# Mutating a minibinder against a pre-mRNA-splicing factor

The starting design was a helical, 68-residue minibinder that laid its first two helices against a protein annotated as a pre-mRNA-splicing factor from the Terrabacteria group.

Target, possibly a single domain: MNSNNQMIQKGKISSVEGKADRNGDKTTARVLPSTADSMVTRPLTIPWYLRGEMGNLTPGTEVAYAMFEDGTGIILSRMDGEWDGIVPGDITVKKGALTMQDKGISVPSADVTATGISLTGHTHTDSMGGGTSGPQ

Starting design: DDDDDDDEIERKMLKQLLEMLKMQLENQGEPVDDEKVQILAIAIIPMALQMGDYEVVREVLQLIRENS

This is the structural model for those sequences.
Amino acid sequence: MNSNNQMIQKGKISSVEGKADRNGDKTTARVLPSTADSMVTRPLTIPWYLRGEMGNLTPGTEVAYAMFEDGTGIILSRMDGEWDGIVPGDITVKKGALTMQDKGISVPSADVTATGISLTGHTHTDSMGGGTSGPQ
Amino acid sequence: DDDDDDDEIERKMLKQLLEMLKMQLENQGEPVDDEKVQILAIAIIPMALQMGDYEVVREVLQLIRENS
């Protein structure tokens, strides 16, 4: 049987382990294949889009993975679940607007600035040079 | 963040995944397994985008379109 034709398989995450990337997220996981007699795999690479809070891979998560002829492997996709809405990095909106239809914005540990004016530290100066208190 | 070993490993895996996709689509007379094609595309596209390899992205989308 040519194993190259059957290299994509399904299973459940058994453990998330190994070297962390620069964000502190683990970069490998072991998988328990869906077949009844299968052993847990060697550590397989977690690609960037499945690491940390973005992928939320925990024991029991259903995944598809690939095994290569050199003995390495990579997790391809979750086969269950929904995205939790976490973006662990920067967001840039170049040409559009950000619209918050139902909820507000919480920035609990940092400032918000617009055109160089800080939300937490700005004061208002009227036309006569008077100072004001910060936003109410 | 400029870890050349990690970049080389990812490039090798991307090439291997692309080769697997091509083998799935060529499949030597067997029916194409749409689920495997979708799973491979889901992995290849974000990896290629992170690497800036837009030619791979176009190739994958064209291969899927031609074989759908």

From helix 1, binder M13, Q16, L17 and M20 covered a largely hydrophobic strand surface around target F68, I74 and L76. Helix 2 ran from target I8 past L76 to the loop carrying W48 and Y49. Binder E10, K12 and E35 formed salt bridges with target R51, D70 and K10, respectively.

A script chose the mutations, each time altering the best design so far. All structures and binding effects here came from computation, not experiment.

## 1. E10->R/M20->G

Binder E10 had paired with target R51, while M20 had rested on target M7, I8, A66 and F68. Predicted engagement of the target waned sharply, and no reliable pose emerged. Arginine may have repelled R51, and glycine gave up both packing and helix stability, but the two effects could not be separated.

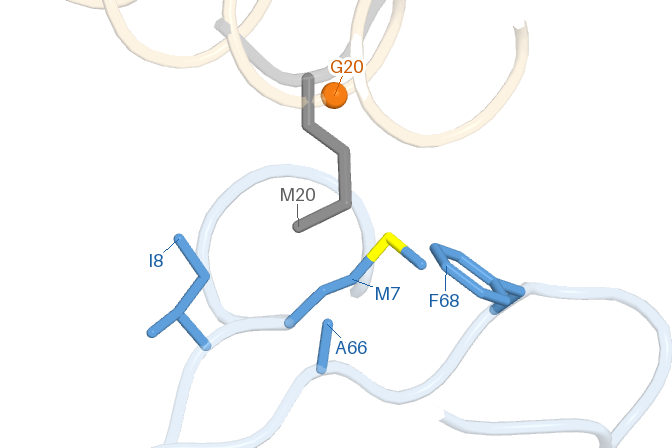
M20->G, laid onto the earlier pose, with the old side chain gray, the new residue orange and target M7, I8, A66 and F68 blue. Only one of the repeated predictions is pictured each time, with dashes for its possible hydrogen bonds; the description keeps to bonds found in a majority of the models.

## 2. D1->Y/L17->M

Binder D1 had no lasting target contact, whereas L17 had nestled among target F68, I74 and L76. The computed binding call was a large loss, with the binder's position uncertain. L17->M was the likelier cause, since flexible methionine may fill that site less neatly than leucine.

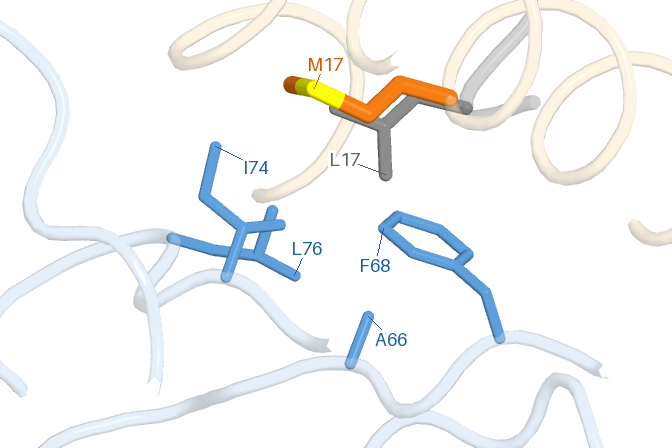
L17->M beside target A66, F68, I74 and L76.

## 3. Q16->R/L17->Y/A43->P

Binder Q16 and L17 had shared target F68, and A43 had joined L17 against target L76. In silico, affinity declined steeply relative to the starting design, and the mutant could not be placed with confidence. Proline could have distorted helix 2, or tyrosine could have crowded the strand surface.

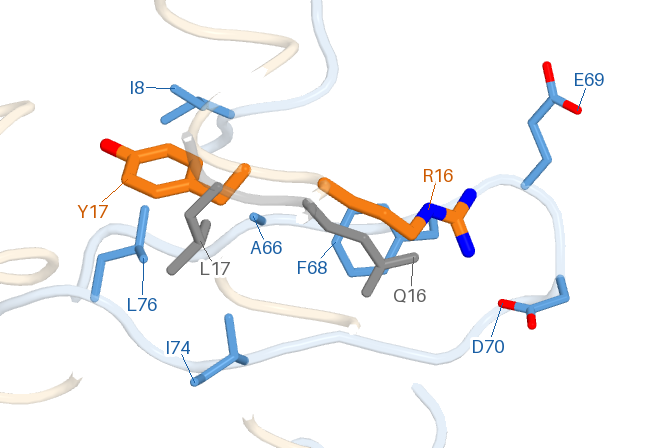
Q16->R/L17->Y near target F68, D70, I74 and L76.

## 4. M13->S/I39->Y/L40->F

Binder M13 had touched target T45, F68 and I74; I39 had covered target A64, L76 and M79; and L40 had met target I8. Relative to the starting design, modelled binding deteriorated greatly, leaving no dependable pose. Shrinking one hydrophobic side chain while enlarging two others probably spoiled the match between the surfaces.

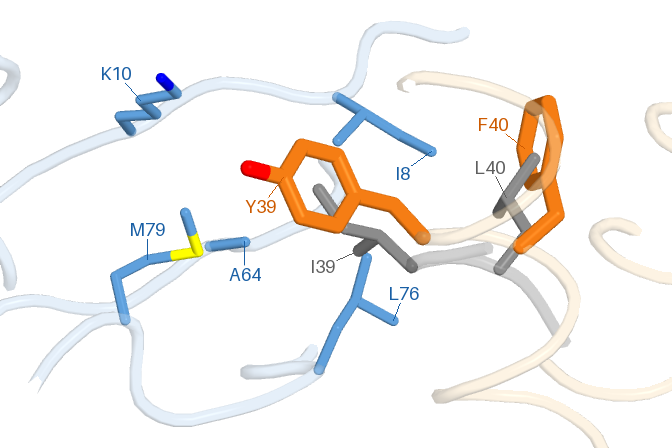
I39->Y/L40->F with target I8, K10, A64, L76 and M79.

## 5. L17->Y/K36->E

Binder L17 had occupied the patch of target F68, I74 and L76, and K36 had leaned on target I8. Predicted engagement fell far, and the complex was poorly defined. Tyrosine's ring and hydroxyl again seemed ill suited to a nonpolar site, although the charge reversal may have contributed.

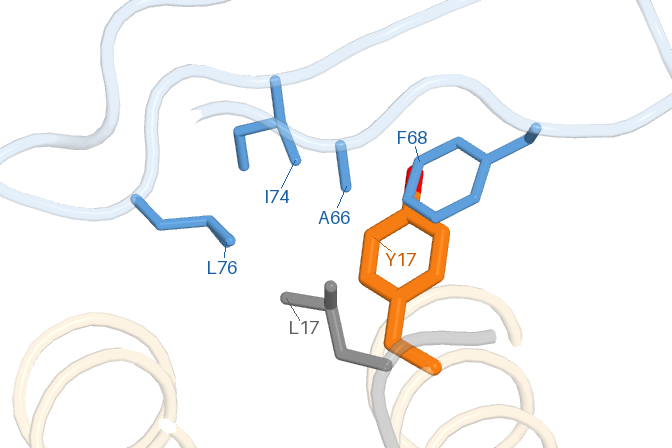
L17->Y, laid onto the earlier pose, among target A66, F68, I74 and L76.

## 6. Q16->L/I39->F

Binder Q16 had lain against target F68, and I39 against target A64, L76 and M79. The modelled call was a heavy loss of binding, without a trustworthy pose. Both replacements were hydrophobic, so shape may have been at fault, perhaps a ring too large for the space isoleucine had filled.

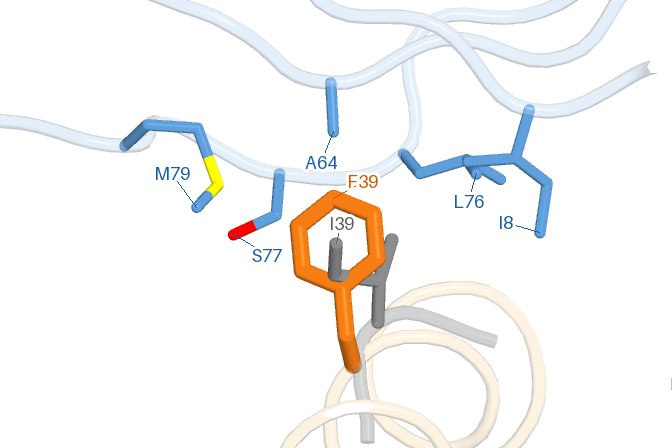
I39->F, laid onto the earlier pose, facing target A64, L76 and M79.

## 7. L40->Q

Binder L40 had made hydrophobic contact with target I8. In silico, affinity dropped far below that of the starting design, and no convincing arrangement remained. This single mutation suggested that a polar amide was costly to bury beside I8.

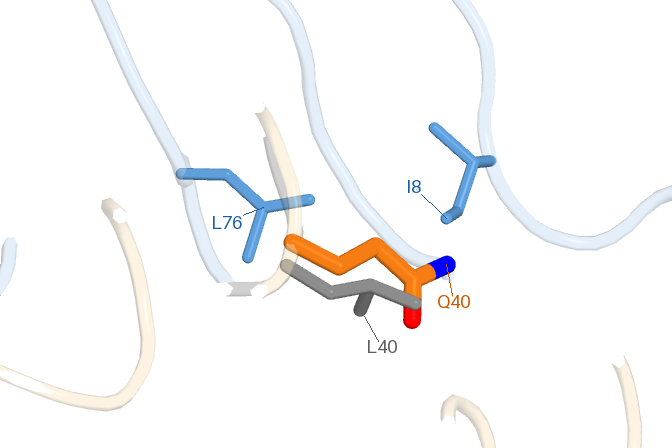
L40->Q, laid onto the earlier pose, next to target I8 and L76.

## 8. L17->I/I39->Y/I42->L

Binder L17 and I39 had both pressed on target L76, while I42 had only grazed target Y49, L76 and S77. Predicted binding deteriorated severely and the pose was unresolved, so the starting design stayed. Every mutant altering position 17 or 39 had fared badly, hinting at strict shape requirements, though neither position was changed alone.

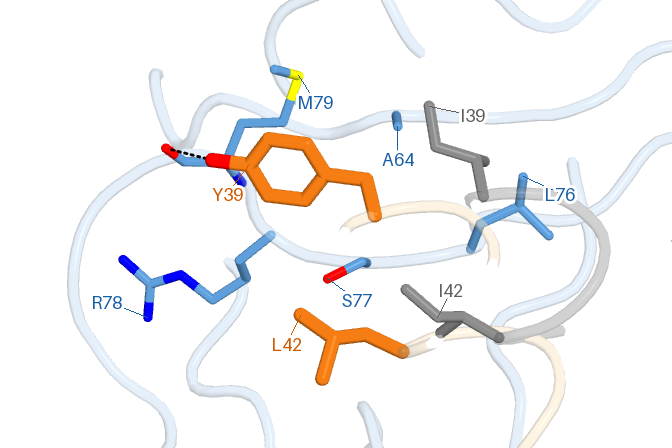
I39->Y/I42->L with target A64, L76, S77, R78 and M79.

## 9. P46->L

Binder P46 had sat against target W48 and Y49, with a backbone hydrogen bond to W48. Predicted engagement intensified, and this mutant became the best design so far. Leucine kept all those contacts, and binder E35 gained one with target M79. Leucine probably suited the helix better than proline while offering the aromatic rings more hydrophobic surface.

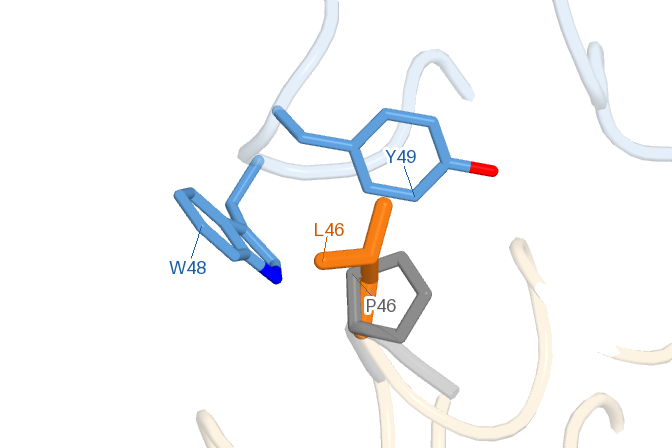
P46->L beside target W48 and Y49.

## 10. D3->N/Q16->I/L46->A

Binder D3 had lacked a steady partner, Q16 had touched target F68, and L46 had met target W48 and Y49. The computed call was a large loss of binding, with no reliable placement. Alanine may have been too small for the aromatic pair, and beta-branched isoleucine may have strained helix 1.

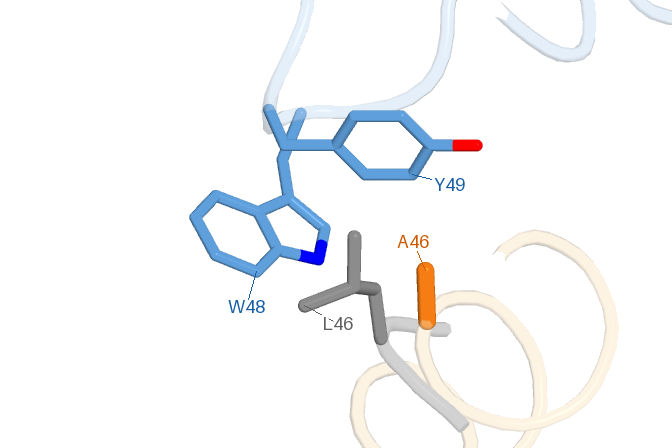
L46->A beside target W48 and Y49.

## 11. E10->Q/K36->S

Binder E10 had bridged to target R51, while K36 had touched target I8 and hydrogen-bonded to the backbone of target N5. In silico, affinity improved over the best design so far, and both mutations were carried forward.

Q10 hydrogen-bonded to the backbone of target W48, and S36 still met I8. Binder D6 took over the salt bridge to R51, despite coming near the like charge of target D21. Binder M47 gained contact with target P47, while L46 stopped packing against W48. Adding a hydrogen bond while keeping R51 paired may explain the gain, but neither mutation was tested alone.

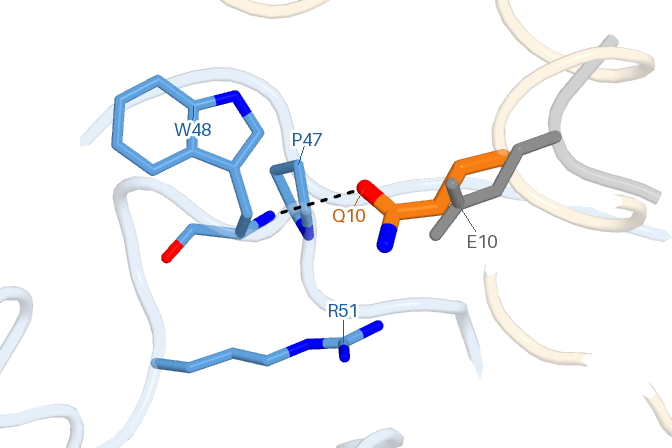
E10->Q with target P47, W48 and R51.

## 12. D7->E/M47->H/Q50->E

Binder D7 had paired with target R22, M47 had spanned target P47 and I74, and Q50 had rested on target W48. Relative to the best design so far, modelled binding deteriorated greatly. E7 lost the salt bridge, H47 kept only P47, and binder Q10 lost its hydrogen bond. E50 stayed on W48, making the other two mutations the likelier causes.

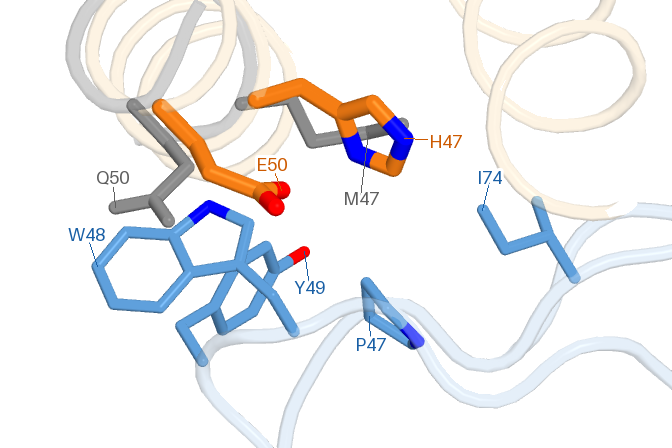
M47->H/Q50->E near target P47, W48, Y49 and I74.

## 13. D6->N/M13->F/L46->V

Binder D6 had paired with target R51, M13 had fitted among target T45, F68, G73 and I74, and L46 had lain on target Y49. Predicted engagement weakened drastically, and the pose became uncertain. The lost charge, a rigid ring replacing methionine and a shorter side chain at position 46 were all plausible causes.

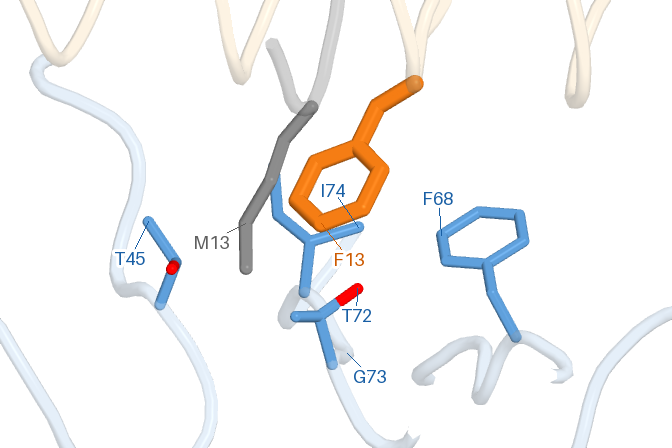
M13->F among target T45, F68, T72, G73 and I74.

## 14. M20->Q/E30->N/L46->S

Binder M20 had covered target M7, A66 and F68, L46 had touched target Y49, and loop residue E30 had no stable contact. The predicted binding call was a large loss. Q20 retained only M7, while N30 stayed free and S46 kept both Y49 and the backbone bond to target W48. Placing polar side chains on two hydrophobic patches was the likely cost.

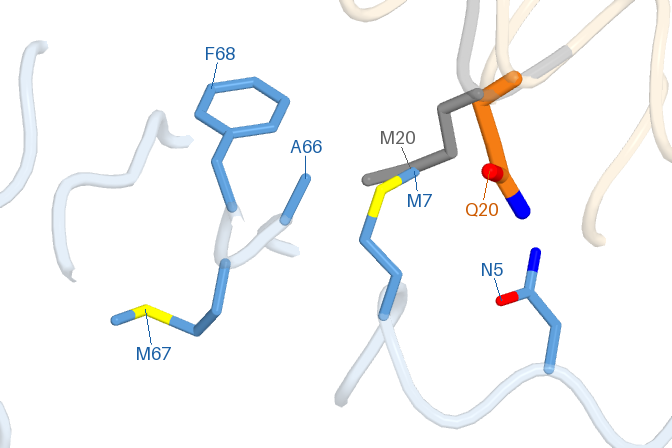
M20->Q with target M7, A66, M67 and F68.

## 15. M20->L/L40->V

Binder M20 had reached target M7, A66 and F68, and L40 had adjoined target I8. In silico, affinity was about on par with the best design so far, which was retained. L20 merely brushed target I8 and A66, while V40 held on to I8. Binder M13 traded target G73 for T72, Q16 gained a hydrogen bond to target D70, and A43 left target L76. Smaller side chains seemed tolerable here when they stayed hydrophobic.

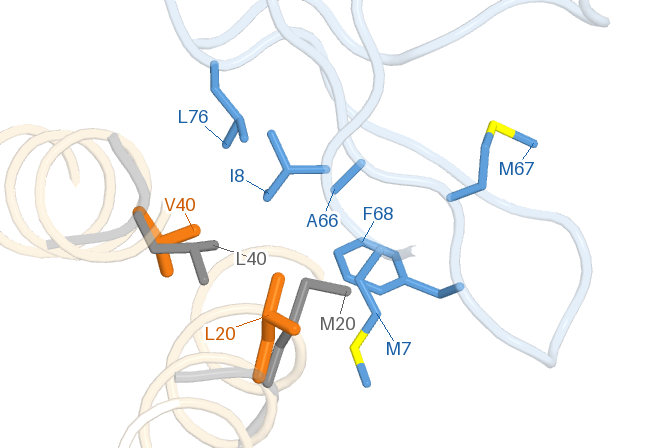
M20->L/L40->V near target M7, I8, A66, F68 and L76.

## 16. Q24->M/M47->A/R65->A

Binder Q24 had touched target M7, M47 had contacted target P47 and I74, and R65 in helix 3 had no steady partner. Computed binding deteriorated relative to the best design so far. Neither M24 nor A65 held the target, and A47 only skimmed target W48 and Y49, although binder M20 gained target I8. Lost packing at position 47 was a likely reason.

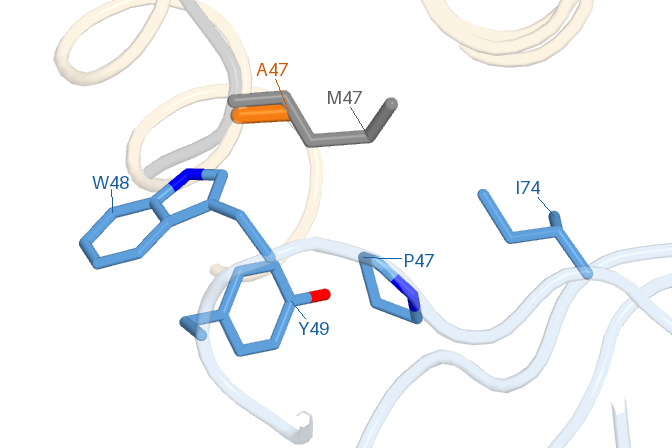
M47->A with target P47, W48, Y49 and I74.

## 17. D3->Y/Q24->M/Q50->E

Binder D3 had made no lasting contact, Q24 had met target M7, and Q50 had met target W48. Predicted engagement strengthened, and all three mutations were carried forward. Y3 lay against target D21 and R22, M24 gave up M7, and E50 remained on W48. Tyrosine supplied the only new contacts and removed a negative charge near D21, making it the likeliest contributor, though no mutant isolated it.

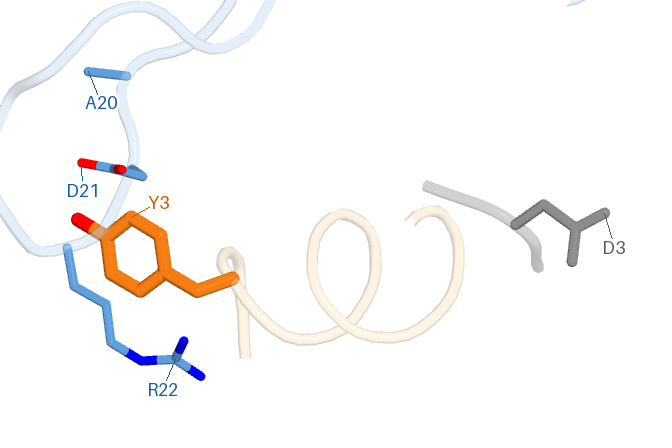
D3->Y, with the old binder laid onto the new pose, beside target A20, D21 and R22.

## 18. Q16->K/M47->A/L61->F

Binder Q16 had rested on target F68 and M47 on target P47 and I74, while L61 had no stable target contact. The modelled binding call was a loss. K16 kept F68 and added a salt bridge to target D70, F61 stayed unengaged, and A47 scarcely reached target W48 and Y49. Binder M13 also exchanged target T45 for T72. The new charge pair apparently did not offset the lost packing.

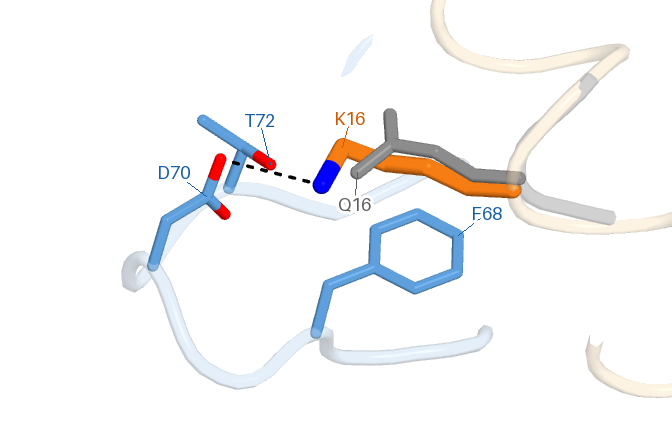
Q16->K with target F68, D70 and T72.

## 19. M47->A

Binder M47 had linked the target's loop residue P47 and strand residue I74. In silico, affinity declined relative to the best design so far. Alanine lost both contacts and only grazed target W48 and Y49, although binder L40 gained packing against target I8 and L76. This isolated the mutation shared with mutants 16 and 18, suggesting that the site needed methionine's hydrophobic reach.

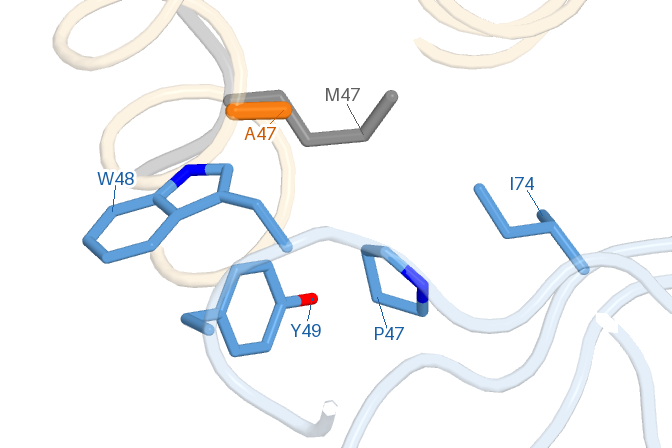
M47->A near target P47, W48, Y49 and I74.

## The design and its interface

The overall best was mutant 17, which carried D3->Y/E10->Q/Q24->M/K36->S/P46->L/Q50->E relative to the start. It was predicted to bind far better than the starting design, with a confidently modelled interface.

Final design: DDYDDDDEIQRKMLKQLLEMLKMMLENQGEPVDDESVQILAIAIILMALEMGDYEVVREVLQLIRENS

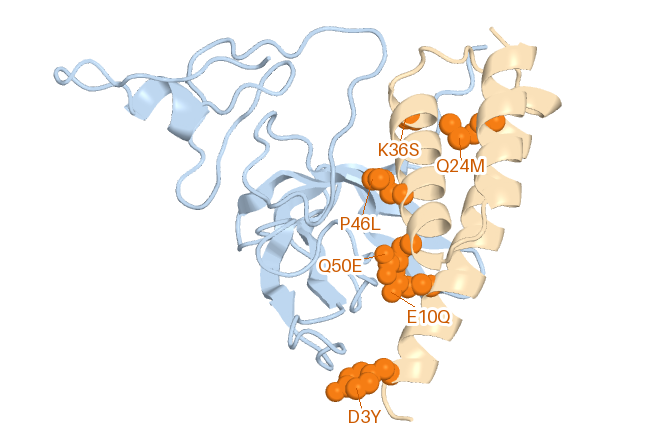
The whole final complex, with the target pale blue, the binder pale orange and side chains that differ from the start as orange spheres.

The predictions favored a closely fitted hydrophobic core, with binder M13, L17, M20, I39 and A43 on the strand surface around target F68, I74 and L76. They also favored leucine at binder position 46, beside target Y49, and methionine at 47, reaching target P47 and I74. Binder positions 20 and 40 jointly accepted smaller hydrophobic residues.

Around that core, the favored design had a neutral amide at position 10 for the backbone of target W48 and a tyrosine at 3 against target D21 and R22. Binder D6, D7, K12 and E35 complemented the charges of target R51, R22, D70 and K10, respectively.

Single mutants argued most directly against polar glutamine at binder position 40 and short alanine at 47. Combined mutants argued, less certainly, against aromatic rings at 13, 17 or 39, glycine or glutamine at 20, proline at 43, and replacing L46 with anything smaller.